A surface that mixes exposed hydrocarbon with charges of both signs poses an awkward chemical problem: a binder has to cover the greasy parts without stranding a charged group away from water or beside a like charge. The site studied here was such a surface, on an addiction module toxin of the RelE/StbE family from the Rhizobium/Agrobacterium group, and the binder was a 120-residue nanobody. All structures and outcomes were computed, and none was checked by experiment.

Target sequence: MKIIWTPLGSRDRDDVYDFIEAENPSAAITMDASVEKQLLHLALHPKLGRPGRVAGTRELVIHPRYMIIYDIEADHIRILRLLHTARQWPPRKS

Starting nanobody: QVQLQESGGGLVQAGGSLRLSCAASGSVSSLNLVDWDRQAPGKQRELVATIYRLGLTDYADSVKGRFTISRDNAKNTVYLQMNSLKPEDTAVYYCNALVRLRSGEYGYYWGQGTQVTVSS

This is the structural model for those sequences.
């Protein structure tokens, strides 16, 4: 199954990479490898993630501190967000 | 619309070397993650080596120190240099890849395999 990143998800991925790289360039490279490995697994097994906190989404832990939020549409997977696992999701109602 | 083609397999004596190639063609923007797997007759598929988008590599314990995976991004090609070959390395070798398409989508693709036979 093919995978596409939404603009927000793509920005999350870049922001997480940059945040880690500022502290440890080797850790950022390892994190990127983990993302790529889990994208491969997800393409083969679209329901690999657990049912998400937001209805219609799924969540997959891709690194001890990070997860992706995604959904499955017809013939492809949409990566909606890449978030730190301790971050509040969904966002607070205001 | 993406094709992976392995080449470089053949018959070699124990202790010899071979270099396998996996070339991608079609609407490819990049080869992001590439695995080499192998399968001997009657055995399960075994992961041999991985190269990631940013250059990290990983190897099965059975091939560490003997095999080297590398890439040429300009040619959309990944290589497996196999040294000090043993009869136990006899198998069909497959490349599999997470590919970024020119559309921006990611897809998983695999080749048809290349036979490696190591005689004693």
């Amino acid at each position: 199954m093919k995978i596409i990143w939404t603009p927000l998800g793509s920005r999350d991925r870049d922001d997480v990479y940059d945040f880690i790289e500022a502290e440890n360039p080797s850790a950022a490279i390892t994190m990127d490898a983990s993302v790529e490995k889990q994208l491969l697994h997800l393409a083969l097994h679209p329901k690999l993630g657990r049912p998400g906190r937001v209805a219609g989404t799924r969540e997959l832990v891709i690194h001890p501190r990070y997860m992706i939020i995604y959904d499955i549409e017809a013939d492809h997977i949409r990566i909606l967000r890449l978030l730190h696992t301790a971050r509040q999701w969904p966002p607070r109602k205001s | 619309q993406v094709q992976l083609q392995e080449s470089g397999g053949g018959l070699v004596q124990a202790g010899g070397s071979l270099r396998l190639s996996c070339a991608a063609s079609g609407s490819v923007s990049s080869l992001n993650l590439v695995d080499w797997d192998r399968q001997a007759p009657g055995k399960q598929r075994e992961l041999v080596a991985t190269i990631y988008r940013l250059g990290l590599t990983d190897y099965a314990d059975s091939v560490k120190g003997r095999f080297t995976i590398s890439r040429d991004n300009a040619k959309n090609t990944v290589y497996l240099q196999m040294n000090s070959l043993k009869p136990e390395d006899t198998a069909v070798y497959y490349c599999n890849a997470l590919v970024r398409l020119r559309s921006g989508e990611y897809g998983y693709y695999w080749g048809q395999g290349t036979q490696v036979t190591v005689s004693s």

Residues were numbered sequentially along each chain, without an antibody numbering scheme. The site comprised a helical face, where the target's D32, E36 and K37 lay among I29, A33, L39, L40 and L44, and an N-terminal strand running through I3, I4 and W5. In the starting model, the nanobody's CDR1 and CDR2 met the helical face, while CDR3 spanned both helix and strand. Every replacement was made in the nanobody, and each variant was compared with the current lead, initially the starting design.

The first variant combined L98->K with E105->W, both in CDR3, and gave a large predicted loss. L98 had rested against the target's E36, L39 and L40, whereas E105 had only grazed K2, I3 and I4. The variant could not be placed on the target with confidence. A charge beside the target's leucines was a plausible cause, but the bulky tryptophan could not be excluded.

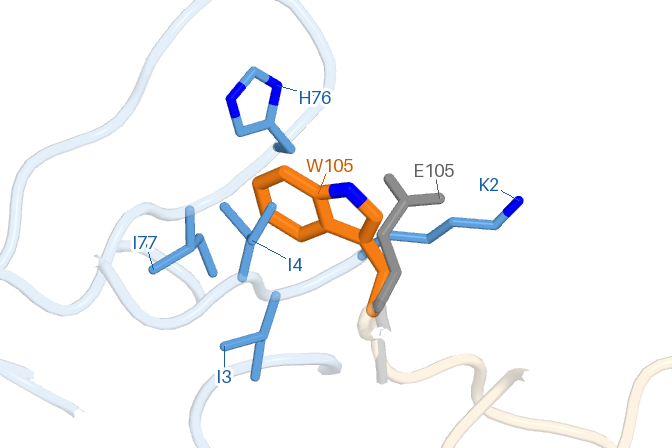
E105->W superposed on the earlier pose near K2, I3, I4, H76 and I77, with the old side chain gray, the new one orange and target residues blue. The close-ups each come from a single predicted structure, whose polar contacts are dashed; a bond that most other predictions lack is treated as absent in the text.

A large predicted loss followed R53->I in CDR2. The arginine had formed a salt bridge with the target's D32 and lain against E36, although it also sat near the positive R13. No dependable binding mode emerged with isoleucine, suggesting that pairing with the acidic patch outweighed any repulsion from R13.

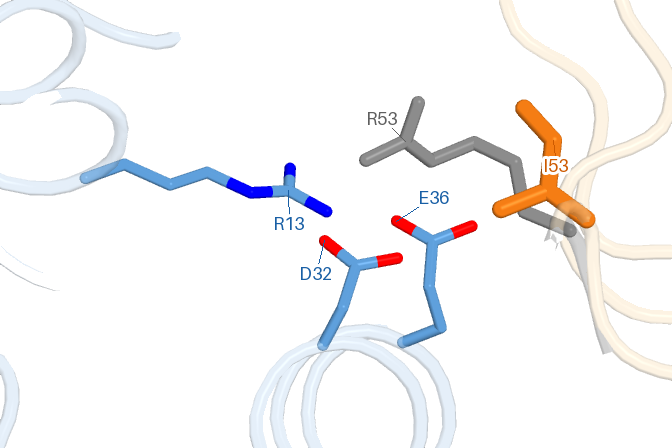
R53->I superposed on the earlier pose, with target residues R13, D32 and E36.

On its own, L98->E produced a large predicted loss. The model no longer settled on a convincing complex. Glutamate would have brought a negative charge next to the target's E36 and withdrawn hydrocarbon from L39 and L40, so both repulsion and poor burial may have contributed.

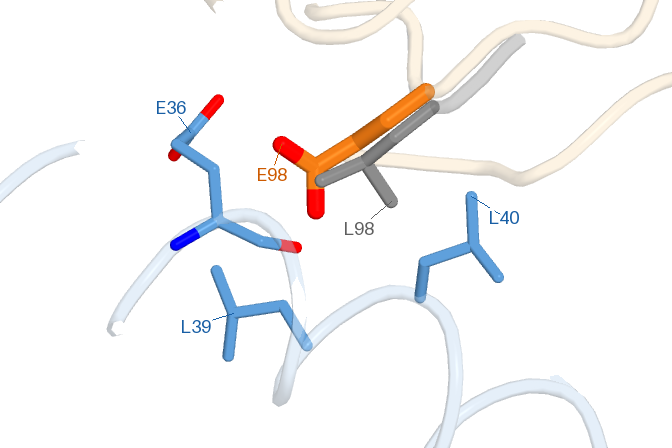
L98->E superposed on the earlier pose, beside the target's E36, L39 and L40.

Pairing L98->D with Y106->N also led to a large predicted loss. Y106, in CDR3, had made a backbone-to-backbone hydrogen bond with the target's I3 while its ring leaned on W5. Asparagine could in principle keep that bond but not the ring contact, and aspartate shared the drawbacks of glutamate at 98. With no reliable pose, their effects could not be separated.

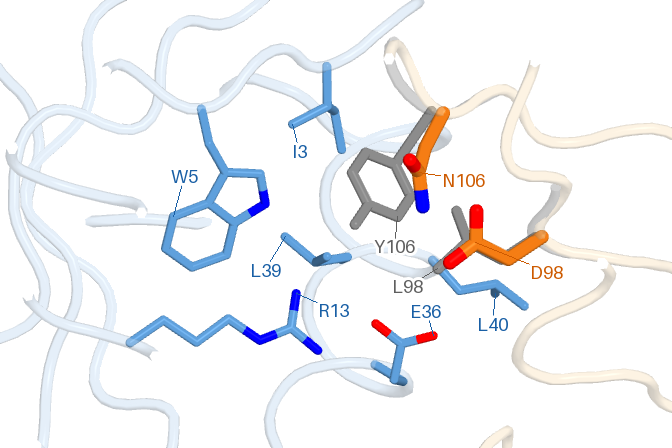
Y106->N and L98->D superposed on the earlier pose, with the target's I3, W5, R13, E36, L39 and L40.

For L33->W together with L98->R, the predicted loss was large. L33, in CDR1, had lain against the target's E36 and K37, and the new complex was too uncertain to interpret. Arginine at 98 might have paired with E36, but any such benefit failed to rescue a variant that also carried a much larger side chain at 33.

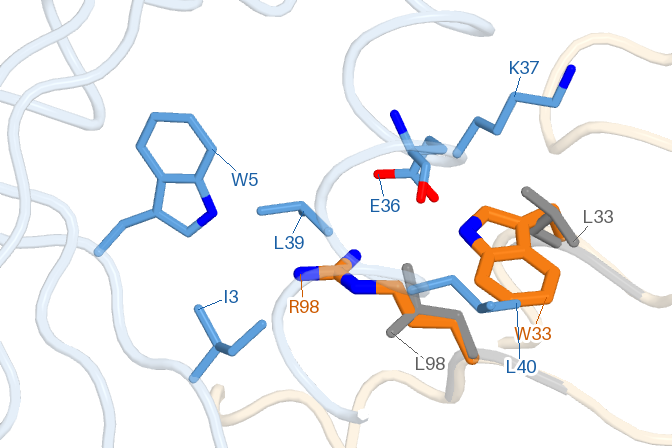
L98->R and L33->W superposed on the earlier pose, among target residues I3, W5, E36, K37, L39 and L40.

The conservative pair L33->I and L101->V brought a predicted loss. Isoleucine kept the contacts with the target's E36 and K37 and added L40, but the shorter valine in CDR3 no longer reached K2 as L101 had. Elsewhere, the nanobody's D35 and R53 gained salt bridges with K37 and E36, respectively, and G104 bonded to the backbone of W5, while L54 slipped away from the target's Y17 and D32. The new polar contacts evidently did not compensate, though neither replacement could be singled out.

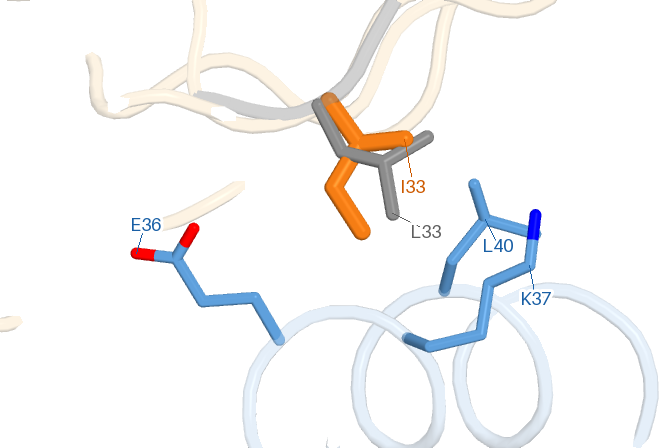
L33->I with the target's E36, K37 and L40.

In CDR2, Y52->S and L56->V together caused a large predicted loss. Y52 had covered the target's A33, and L56 had touched I29 and T30. Both side chains became smaller and the docking became uncertain, consistent with too little coverage of this stretch of helix.

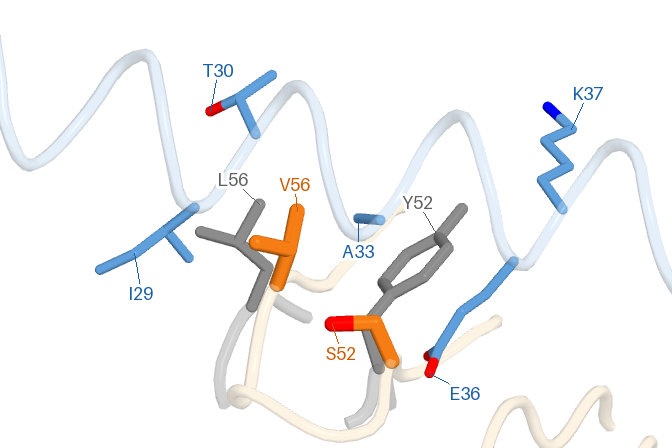
L56->V and Y52->S near target residues I29, T30, A33, E36 and K37.

The single replacement L33->F resulted in a large predicted loss. Phenylalanine still touched the target's E36 and K37 and extended to L40, and the nanobody's E105 gained contact with I4. These contacts did not explain the outcome, although a rigid ring may have fitted the space less well than leucine.

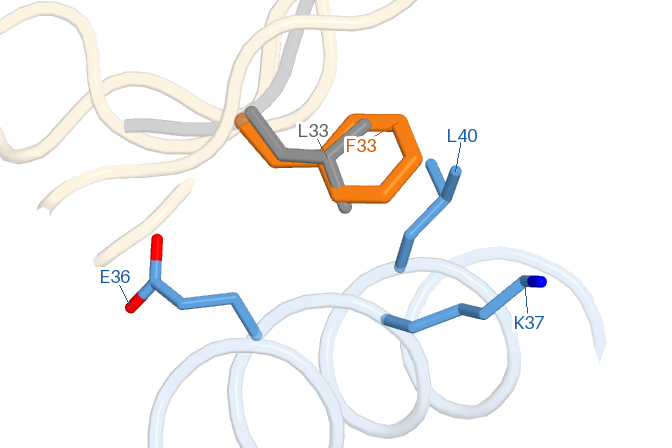
L33->F with the target's E36, K37 and L40.

Combining R53->M with L98->S gave a large predicted loss. No trustworthy pose remained. Methionine could not reproduce the salt bridge to the target's D32, and serine offered little to L39 and L40. Since each position had already proved sensitive alone, either change might have sufficed.

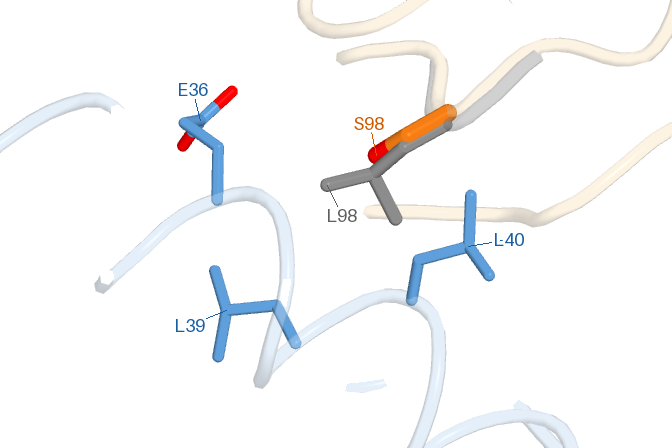
L98->S superposed on the earlier pose, next to the target's E36, L39 and L40.

Y108->P, near the end of CDR3, yielded a predicted gain. Tyrosine had contacted the target's L40 and L44, whereas proline sat against A43 and L44. Its compact, nonpolar ring may have suited this part of the helix, and its restricted backbone may have steadied the loop. This variant became the current lead.

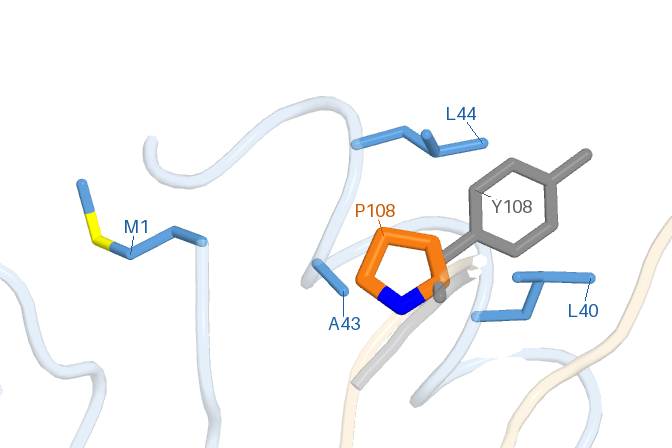
Y108->P with target residues M1, L40, A43 and L44.

On that background, N32->H with E105->I incurred a large predicted loss. N32, in CDR1, had hydrogen-bonded to the target's E36, but histidine only brushed E36 and R13. In the current lead, E105 touched K2 and hydrogen-bonded to the target's H76; isoleucine lay against W5 instead. The nanobody also lost the backbone bond from Y106 to I3 and the contacts of L98 with E36 and L101 with K2. A new backbone hydrogen bond from L33 to E36 and contact between P108 and L40 apparently could not offset this disruption.

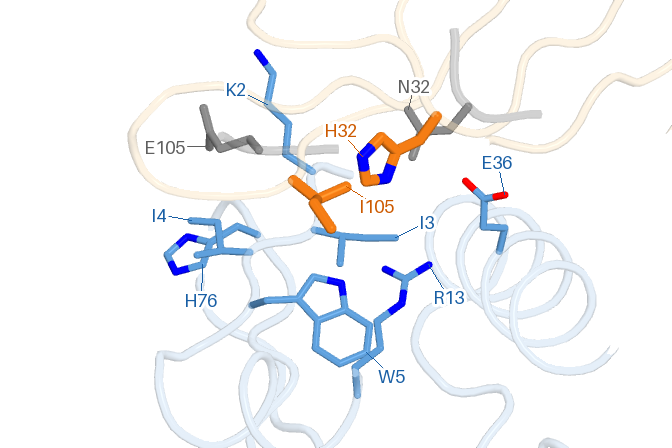
E105->I and N32->H with the target's K2, I3, I4, W5, R13, E36 and H76.

A predicted gain came from S29->R in CDR1 combined with G104->D in CDR3. Neither original residue had engaged the target consistently, nor did R29, but D104 made a backbone-to-backbone hydrogen bond with the target's W5. E105 gained a salt bridge with K2 and R53 a backbone hydrogen bond to E36, while N32 fitted less closely against E36. Replacing a flexible glycine may have helped align CDR3 with the target strand, although an indirect effect of R29 remained possible. Both replacements were carried into the current lead.

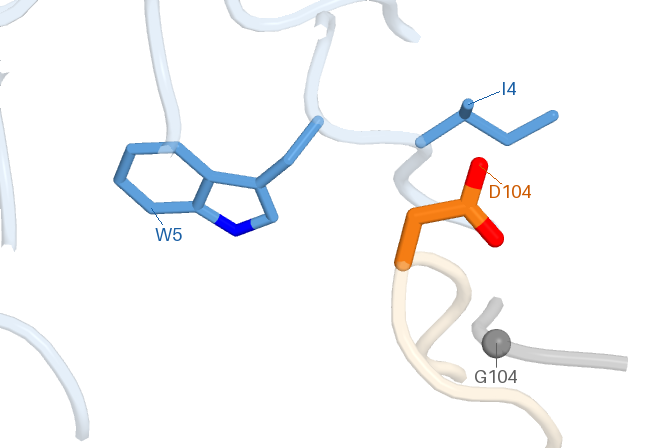
G104->D beside the target's I4 and W5.

With Y52->M, the outcome was a predicted loss. Methionine touched the target's A33 and K37, as tyrosine did in the current lead, and N32 regained close contact with E36, but R53 lost its backbone bond to that residue. The aromatic ring may therefore have helped position its neighbour in CDR2.

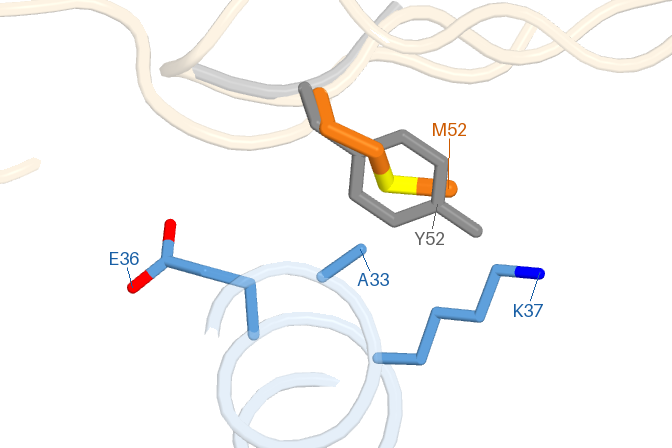
Y52->M with target residues A33, E36 and K37.

L101->W led to a large predicted loss. Tryptophan preserved the contact with the target's K2, yet the backbone bond between D104 and W5 disappeared. The large ring had perhaps disturbed the way CDR3 lay along the strand.

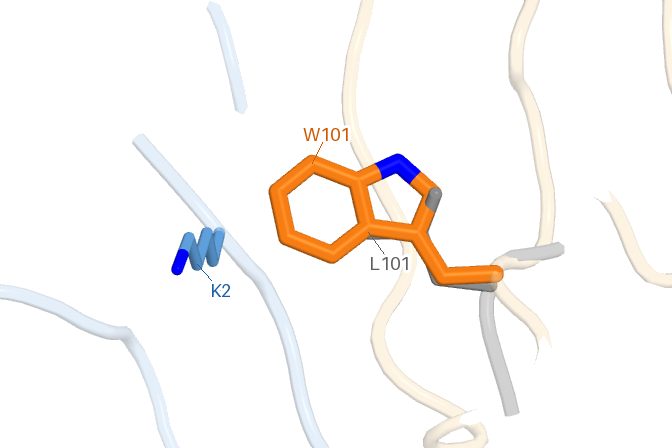
L101->W beside the target's K2.

D104->Y left the prediction essentially unchanged. Tyrosine retained the backbone bond to the target's W5 and added side-chain contact with W5, P7 and S10. That such different residues performed alike suggested that the backbone mattered more here than the side chain. The current lead kept D104.

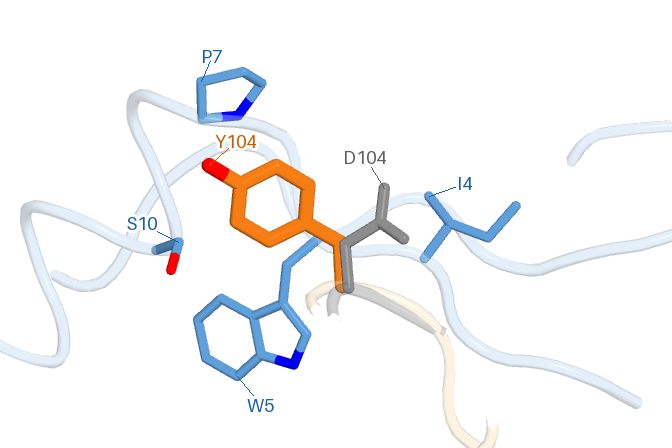
D104->Y with the target's I4, W5, P7 and S10.

The replacement Y52->R produced a large predicted loss. The model found no secure arrangement of the two proteins. Arginine would have exchanged the ring over the target's A33 for a flexible chain with a positive charge near K37, which might explain why it fared worse than neutral methionine.

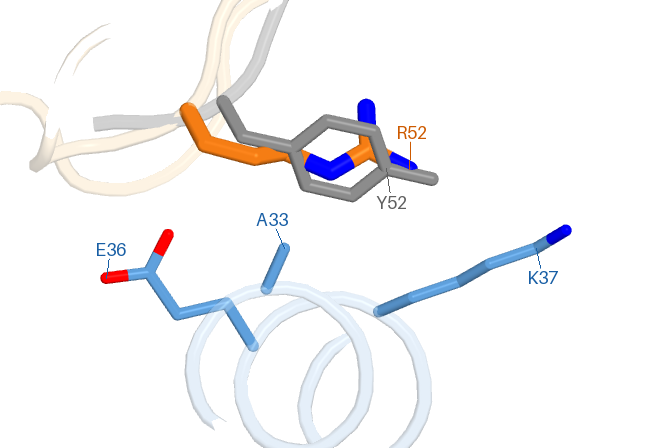
Y52->R near the target's A33, E36 and K37.

When L33->N was joined to Y106->D, a large predicted loss ensued. L33 had provided a backbone hydrogen bond to the target's E36 and contact with E36 and K37, while Y106 had engaged I3 and W5. The variant's placement was unreliable, perhaps because small polar residues had replaced hydrophobic surface on both helix and strand.

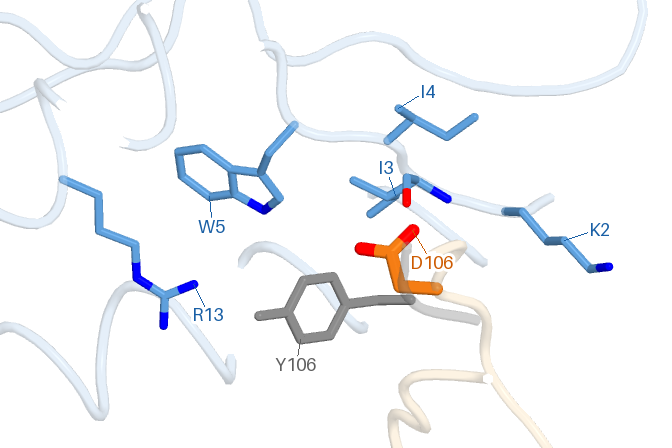
Y106->D superposed on the earlier pose, with target residues K2, I3, I4, W5 and R13.

L101->H and Y106->M jointly gave a large predicted loss. Histidine did not hold the contact with the target's K2. Methionine kept the backbone bond to I3 but rested on I3 instead of W5. R53 also lost its backbone bond to E36, while N32 drew closer to that residue. Backbone pairing alone thus seemed insufficient, although the two side chains were not tested separately.

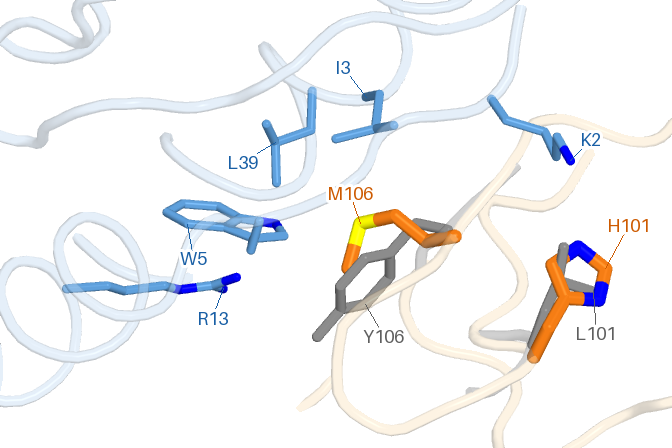
Y106->M and L101->H with the target's K2, I3, W5, R13 and L39.

L54->E in CDR2, accompanied by D104->Y, registered a predicted loss. L54 had nestled against the target's Y17, I29 and D32; glutamate kept only the I29 contact and put a like charge near D32. Y104 maintained the backbone bond to W5 and touched W5 and S10. Because D104->Y alone had been neutral, the glutamate was the likelier cause.

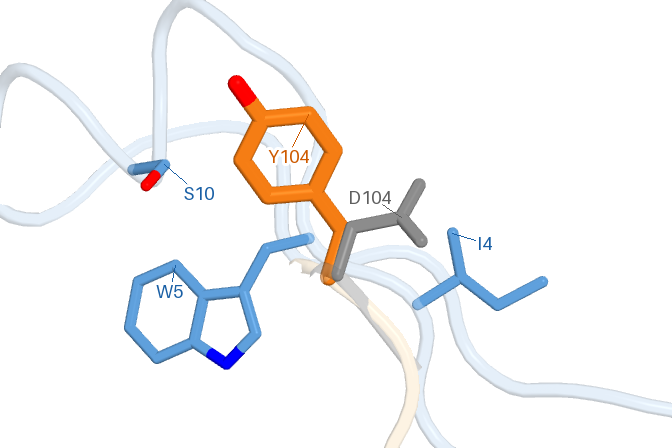
D104->Y with target residues I4, W5 and S10.

The best design overall carried S29->R, G104->D and Y108->P. It had a confidently modelled interface and represented a large predicted gain over the starting nanobody.

Final nanobody: QVQLQESGGGLVQAGGSLRLSCAASGSVRSLNLVDWDRQAPGKQRELVATIYRLGLTDYADSVKGRFTISRDNAKNTVYLQMNSLKPEDTAVYYCNALVRLRSDEYGPYWGQGTQVTVSS

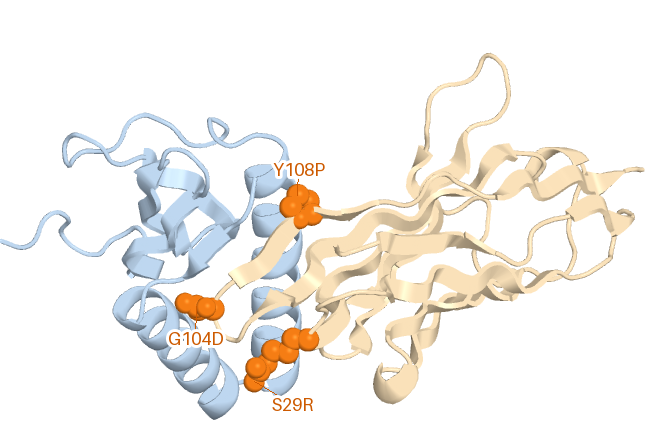
The final complex, with the target pale blue, the nanobody pale orange and the side chains that differ from the start as orange spheres.

On the target's helical face, the predictions favored a positive arginine at nanobody position 53 to meet D32, leucine at 98 against L39 and L40, and an aromatic ring at 52 over A33 and K37. Leucine suited 33 and 54, and proline was preferred to tyrosine at 108, beside A43 and L44. N32 hydrogen-bonded to the target's E36 and D35 paired with K37, although neither was varied alone.

Along the target's strand, the favored arrangement was backbone pairing from nanobody positions 104 and 106 to W5 and I3, with either aspartate or tyrosine tolerated at 104. The best design also kept tyrosine at 106 against W5, and leucine at 101 and glutamate at 105 against K2. The predictions argued against charged or small polar residues at 98, acids facing the target's D32 or E36, removal of the charge at 53, a positive charge at 52, and bulky rings at 33 or 101. Added contacts were no guarantee of a predicted gain, and the models favored designs that held the helix and the strand together.